Side chain edits in a minibinder against an HPt domain-containing protein

The target is a bacterial HPt domain-containing protein: MFERFGLKRKLSQDEEIKNSLKKAEKICNELIGHSLKPLDISGYNYTADEAIEELGLDDGLVHQLVEDYVIQILKSKSVFHNHIEDLKKARQENTILDYTPLRELAHKNLGVARNLRIKDAQKILDELMTKDDLEYLSVCLEVLEACAIKLKPKCAYNTMKLIEIKNSI

The starting minibinder is: PSDEEIDQMAEEEFLAIARPLKAALRAELDAAEAAGEGTPERVAEIKNKYRAILKKHFRRIIEGIDDN

A model of the two together, with the target as the first chain:
Amino acid sequence: MFERFGLKRKLSQDEEIKNSLKKAEKICNELIGHSLKPLDISGYNYTADEAIEELGLDDGLVHQLVEDYVIQILKSKSVFHNHIEDLKKARQENTILDYTPLRELAHKNLGVARNLRIKDAQKILDELMTKDDLEYLSVCLEVLEACAIKLKPKCAYNTMKLIEIKNSI
Amino acid sequence: PSDEEIDQMAEEEFLAIARPLKAALRAELDAAEAAGEGTPERVAEIKNKYRAILKKHFRRIIEGIDDN
């Protein structure tokens, strides 16, 4: 009874979303200011204005498309991770490093980020397209996820919960 | 072609579909107002119809997702 009072207190959904966002902000601040400093994306704040104007789409639709982008990034994270791990294994085994699956996945997501004018994501995804340092690319992937969480925190939280449920089966 | 050129070609394909749909949306909104049917509810219905169509084309052309 006594122990269950402490263990049963759960954070509200809003508190969990805030905590997820705070963690993502910490990751971005620590890594963008250090490992990704040359990208010069510190302090970037997305606004839909450029995408709305250049695509001729209404504000509501652009925000729906940005949410779909966030969902796509979060669903793609494990696939990106597996491609990077396959490359690390090939490096360890001294076999040919085939970056093609990684580059193709990065290009797919980069095309969406370009069309939605998501400028920090564009720069990070271009690194996944062009750079070979696997430890650096792992950092790029971590920041890409954190940027997606910052972009649409509630959408990202709901998506990550669905992925967790799928993986627990 | 470069990845940027490929992405620009996909954007132009989408815009070629989007432009006439935006014109059709404008025409339908104007017709609703002229008929005295320009309520917020009717405007939202019309907008949501065109949003669904545009989202489907964006998903197919830009995102590479076939939801049909």

All structures and effects on binding described here are computed estimates, and none has been tested in an experiment.

Step 1 is Glu11Asp, in the binder's first helix, where the glutamate rests against target Leu55 and forms a salt bridge with target Arg117. Does the edit hurt or help binding?

Prediction: It hurts badly. The variant has no reliable modeled pose, so its contacts are unknown. Aspartate keeps the charge but is one carbon shorter, and may fall short of those partners. The starting design remains the incumbent, the best so far and the base for the next edit.

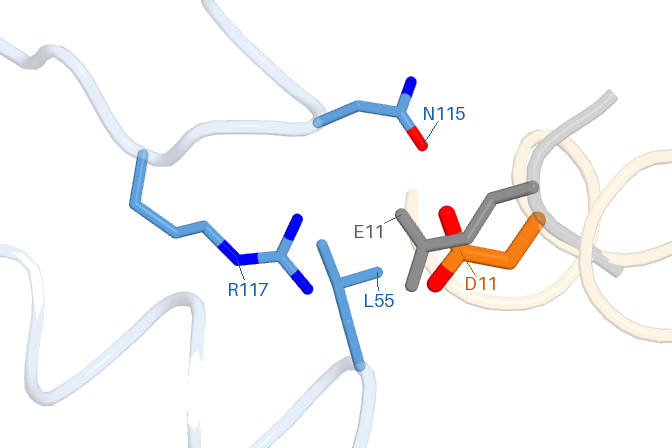
Glu11Asp laid onto the earlier design's pose, with the old side chain gray, the new one orange, and target Leu55, Asn115 and Arg117 blue. Each close-up shows one of several predicted models, with close polar atoms joined by dashes; a bond that most other predictions lack is treated as absent in the text.

Step 2 is Leu54Ile, in the binder's second helix, where the leucine sits against target Leu57 and Leu61. What happens to affinity?

Prediction: Affinity falls, and the incumbent stays. This variant cannot be placed with confidence either. Isoleucine branches closer to the backbone, which may fit poorly against the two target leucines.

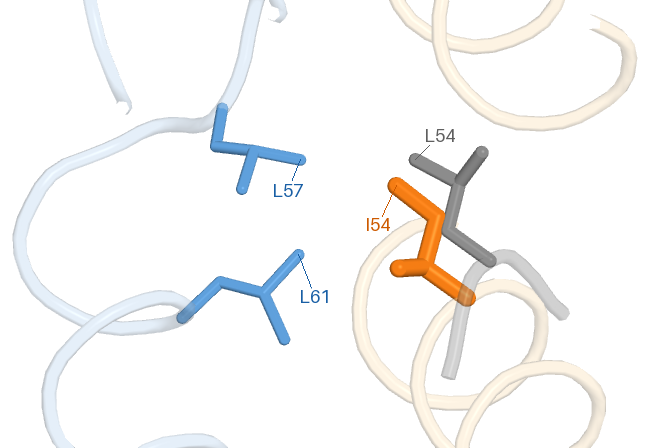
Leu54Ile beside target Leu57 and Leu61.

Step 3 is Arg51Asn, replacing a second-helix arginine that lies against target Asp58 and forms a salt bridge with it. Does this sacrifice binding strength?

Prediction: No, strength improves greatly, and the variant becomes the incumbent. Asparagine hydrogen-bonds to target Asp58 and also touches target Leu61. A compact polar group seems to suit this spot better than a long, flexible, charged one.

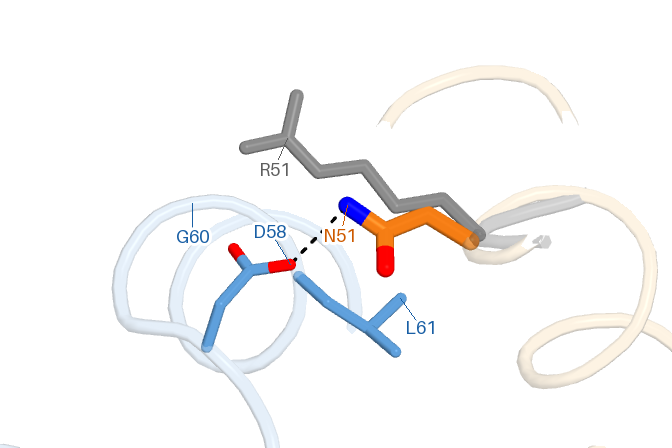
Arg51Asn with target Asp58, Gly60 and Leu61.

Step 4 tries Glu11Asp on the new incumbent, whose glutamate still meets target Leu55 and Arg117. How does the edit change binding here?

Prediction: It erodes binding severely and is dropped. Again no dependable pose emerges, suggesting that the gain at binder position 51 cannot make up for the shorter acid.

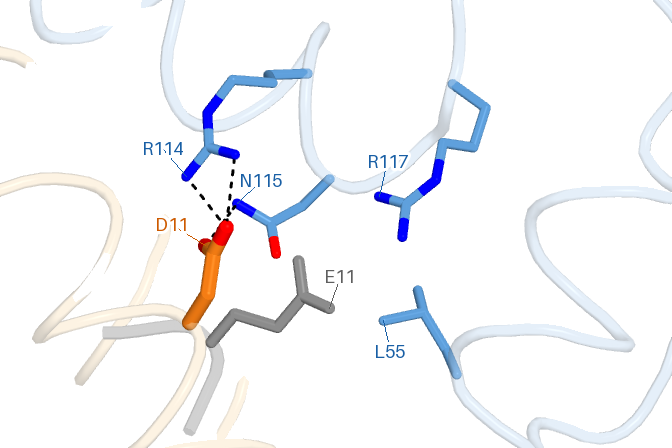
Glu11Asp among target Leu55, Arg114, Asn115 and Arg117.

Step 5, Glu11His, replaces that same glutamate, the partner of target Leu55 and Arg117, with a ring. Is binding stronger or weaker?

Prediction: Stronger, and the edit joins the incumbent. Histidine gives up the glutamate's contacts and hydrogen-bonds to target Asn115, while binder Phe14 and Phe58 both gain contact with target Leu55. The new bond and added hydrophobic packing probably outweigh the lost salt bridge.

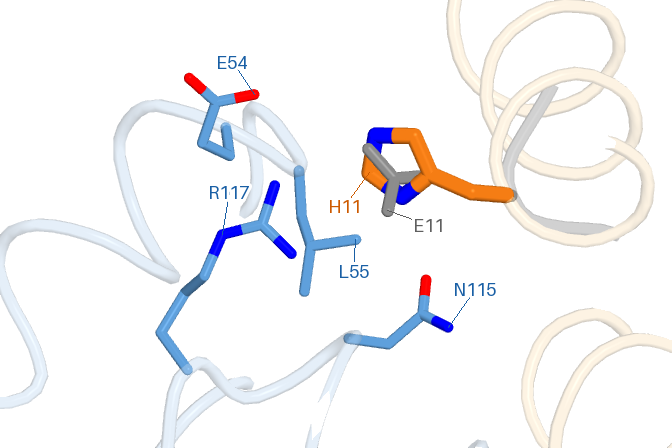
Glu11His with target Glu54, Leu55, Asn115 and Arg117.

Step 6 is Asn51Ser, at the asparagine that bonds to target Asp58 and touches target Leu61. Does it undermine what the incumbent does well?

Prediction: Yes, it undermines binding, so asparagine stays. Serine loses the hydrogen bond and only grazes target Leu61. It is likely too short to serve both neighbors.

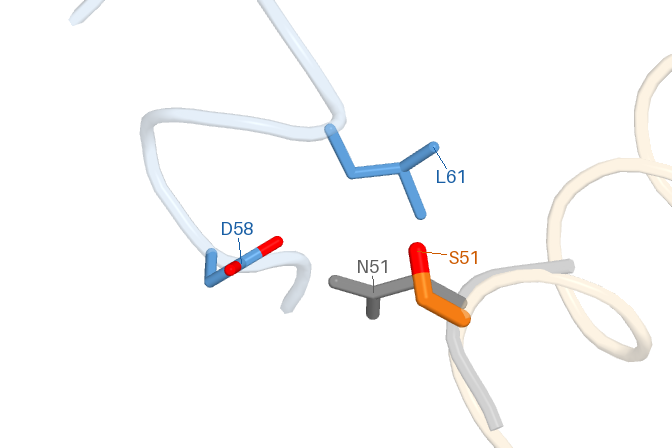
Asn51Ser beside target Asp58 and Leu61.

Step 7 is His11Arg, replacing the histidine that bonds to target Asn115. Does this help or hurt?

Prediction: It hurts, and histidine is kept. Arginine still bonds to target Asn115 and lies against both it and target Leu55, but brings a positive charge near target Arg117. Binder Phe58 also loses touch with target Leu55. Repulsion and disturbed packing may both contribute.

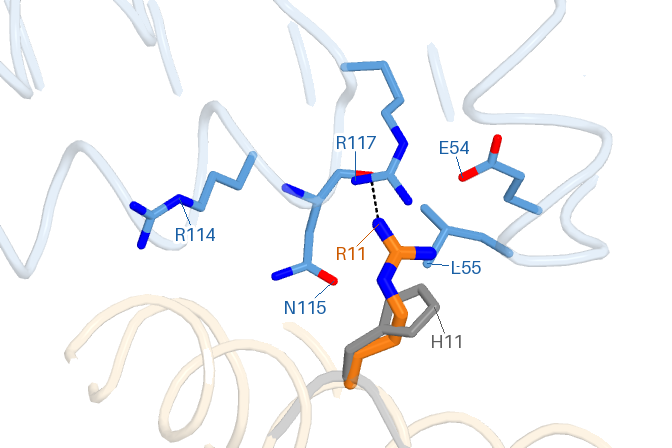
His11Arg among target Glu54, Leu55, Arg114, Asn115 and Arg117.

Step 8, Phe14Tyr, adds a hydroxyl to a first-helix ring that rests on target Leu55 and Leu57. What happens to affinity?

Prediction: Affinity falls sharply, and the incumbent stands. Tyrosine keeps target Leu55 but loses target Leu57. A hydroxyl is costly to bury without a partner, so it may push the ring out of this greasy patch.

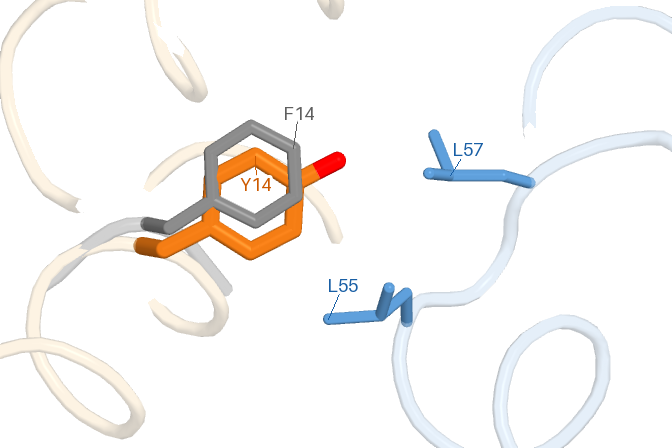
Phe14Tyr beside target Leu55 and Leu57.

Step 9 is Glu63Asp, in the second helix, where the glutamate touches target Val112 and sits near the like charge of target Asp68. Does the edit cost binding strength?

Prediction: Yes, strength is lost, and the edit is set aside. Aspartate keeps the valine contact and is no longer close to target Asp68, so the contacts do not explain the decline.

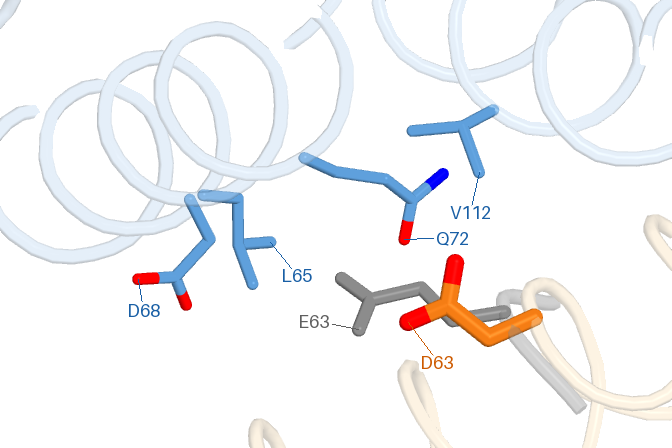
Glu63Asp with target Leu65, Asp68, Gln72 and Val112.

Step 10, Glu63Phe, puts an aromatic ring in place of that glutamate beside target Val112 and Asp68. How does binding change?

Prediction: The edit boosts binding and is carried forward. Phenylalanine nestles against target Asp68, Tyr69, Gln72 and Val112. Binder Arg59 takes over the salt bridge to target Asp68 from binder Lys55, which now hydrogen-bonds to target Gln64, and binder Asp7 gains contact with target Gly111. Since easing the repulsion with aspartate does not help, the broader packing and rearranged neighbors are the likelier cause.

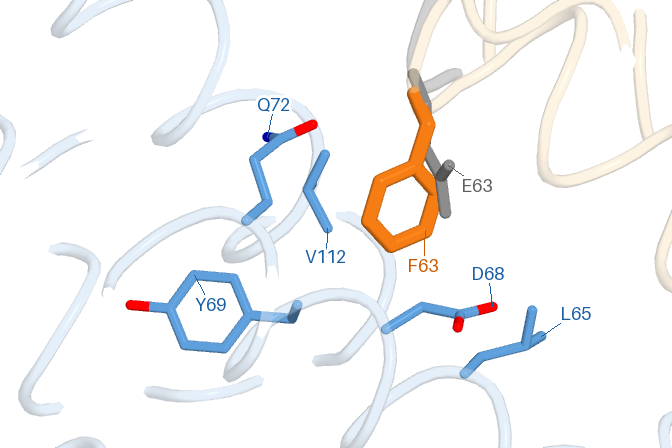
Glu63Phe among target Leu65, Asp68, Tyr69, Gln72 and Val112.

Step 11, Glu4Lys, reverses the charge of a first-helix residue that leans on target Arg114. Is the variant's binding stronger or weaker?

Prediction: Neither; it is about equal, and the incumbent stays. Lysine still touches target Arg114 despite their like charges, while binder Lys22 loses its hydrogen bond to the backbone of target Gly56. Charge at binder position 4 appears to matter little.

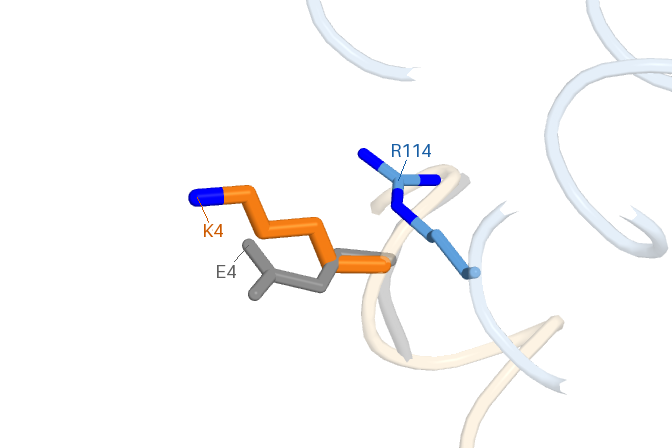
Glu4Lys beside target Arg114.

Step 12 is Lys55Arg, at the second-helix lysine that touches target Leu61 and bonds to target Gln64. Does it undermine the incumbent's hold?

Prediction: No, it keeps pace, though lysine is retained. Arginine lies along target Leu61, Gln64 and Leu65 and forms a salt bridge with target Asp68. These gains may roughly offset the lost hydrogen bond.

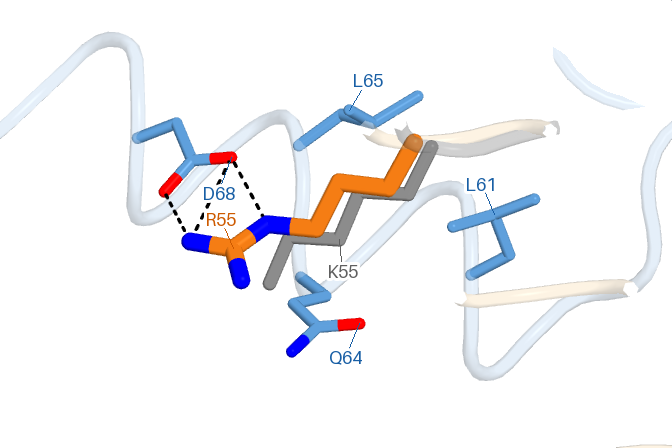
Lys55Arg with target Leu61, Gln64, Leu65 and Asp68.

Step 13, Lys55Leu, swaps the same lysine, in contact with target Leu61 and Gln64, for a nonpolar residue. Does that hurt or help?

Prediction: It hurts, so lysine stays. Leucine touches target Leu61, Gln64 and Leu65, as arginine does, but offers neither a hydrogen bond nor a salt bridge. The position seems to need a polar tip as well as packing.

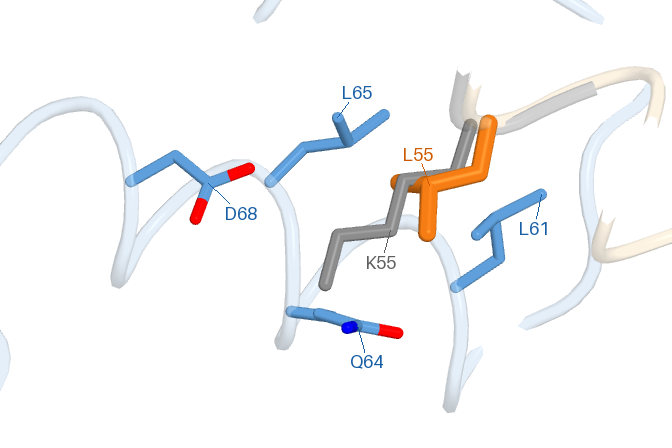
Lys55Leu with target Leu61, Gln64, Leu65 and Asp68.

Step 14 is Leu15Phe, enlarging a first-helix residue that rests against target Leu55. What happens to affinity?

Prediction: Affinity drops steeply, and leucine is kept. The ring finds no lasting contact with the target. Further along the helix, binder Asp3 loses its salt bridge to target Arg114, and binder Asp7 loses its packing against target Gly111 and Arg114. The extra bulk may shift how the whole helix sits.

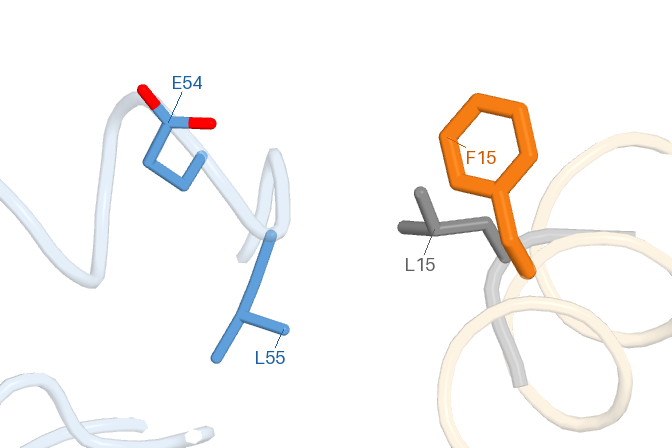
Leu15Phe beside target Glu54 and Leu55.

Step 15 is Asp7Glu. This first-helix aspartate hydrogen-bonds to target His107, touches target Gly111 and Arg114, and forms a salt bridge with that arginine. Does lengthening it sacrifice strength?

Prediction: Yes, strength is sacrificed, and aspartate stays. Glutamate keeps the glycine and arginine contacts but loses the bond to target His107. Binder Asp3 loses its salt bridge to target Arg114 and its contact with target Met129, and binder Glu4 parts from target Arg114. A new hydrogen bond from binder His11 to target Glu54 apparently cannot repay the disruption of this cluster.

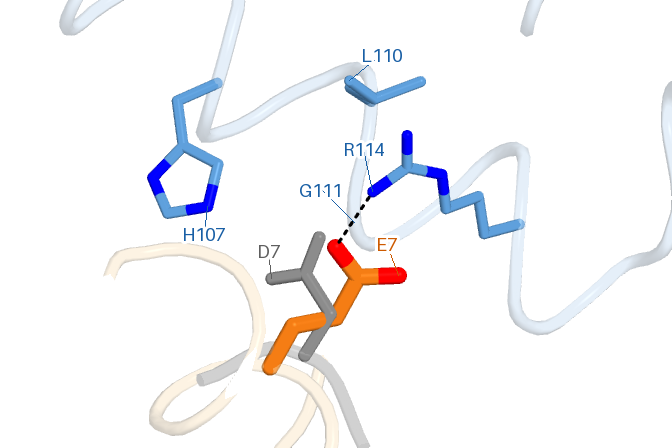
Asp7Glu among target His107, Leu110, Gly111 and Arg114.

Step 16 is Phe58Ile, at a second-helix ring that contacts target Leu55, Leu65, Asn115 and Leu116. How does the edit change binding?

Prediction: It erodes binding severely, and the incumbent holds. Isoleucine reaches only target Leu55 and Leu65. Binder His11 stops packing against target Asn115, and binder Phe63 trades target Gln72 for target Leu65. The smaller side chain probably cannot span the target helices that the ring connects.

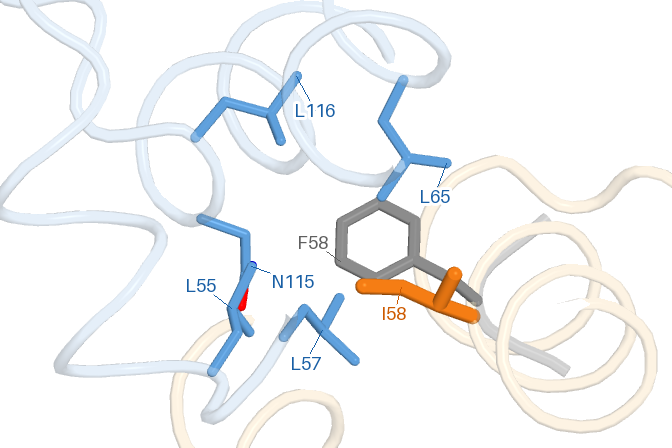
Phe58Ile among target Leu55, Leu57, Leu65, Asn115 and Leu116.

The best design of the series carries Arg51Asn, Glu11His and Glu63Phe. It has a confidently modeled interface and is predicted to bind far better than the start.

Its sequence is: PSDEEIDQMAHEEFLAIARPLKAALRAELDAAEAAGEGTPERVAEIKNKYNAILKKHFRRIIFGIDDN

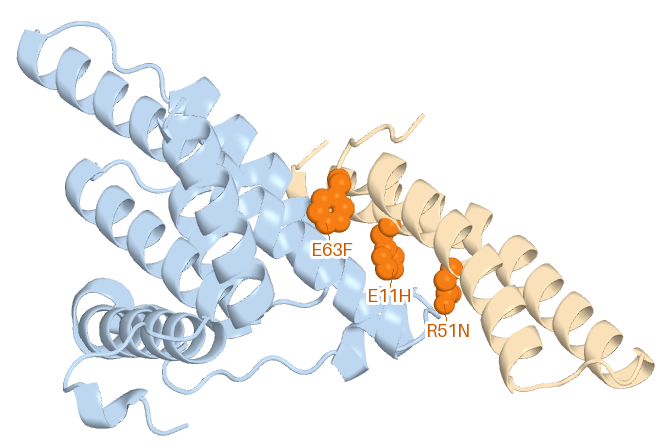
The whole final complex, with the target pale blue, the binder pale orange, and side chains that differ from the start as orange spheres.

The predictions favor a closely fitted hydrophobic center, with binder Phe14, Leu15, Leu54 and Phe58 covering target Leu55, Leu57, Leu61, Leu65 and Leu116. An aromatic ring at binder position 63 extends the packing toward target Tyr69 and Val112.

Around that center, they favor polar side chains of particular lengths: binder Asp7 for target His107 and Arg114, binder His11 for target Asn115, and binder Asn51 for target Asp58. At the latter two positions, a well-placed hydrogen bond with added packing ranks above a salt bridge. Binder position 55 accepts lysine or arginine, and position 4 tolerates either charge.

In the binder, the predictions disfavor aspartate or arginine at 11, glutamate at 7, serine at 51, leucine at 55 and an acid at 63. They also warn against seemingly mild swaps in the hydrophobic center, where a hydroxyl at 14, a ring at 15, or isoleucine at 54 or 58 each lowers the expected affinity.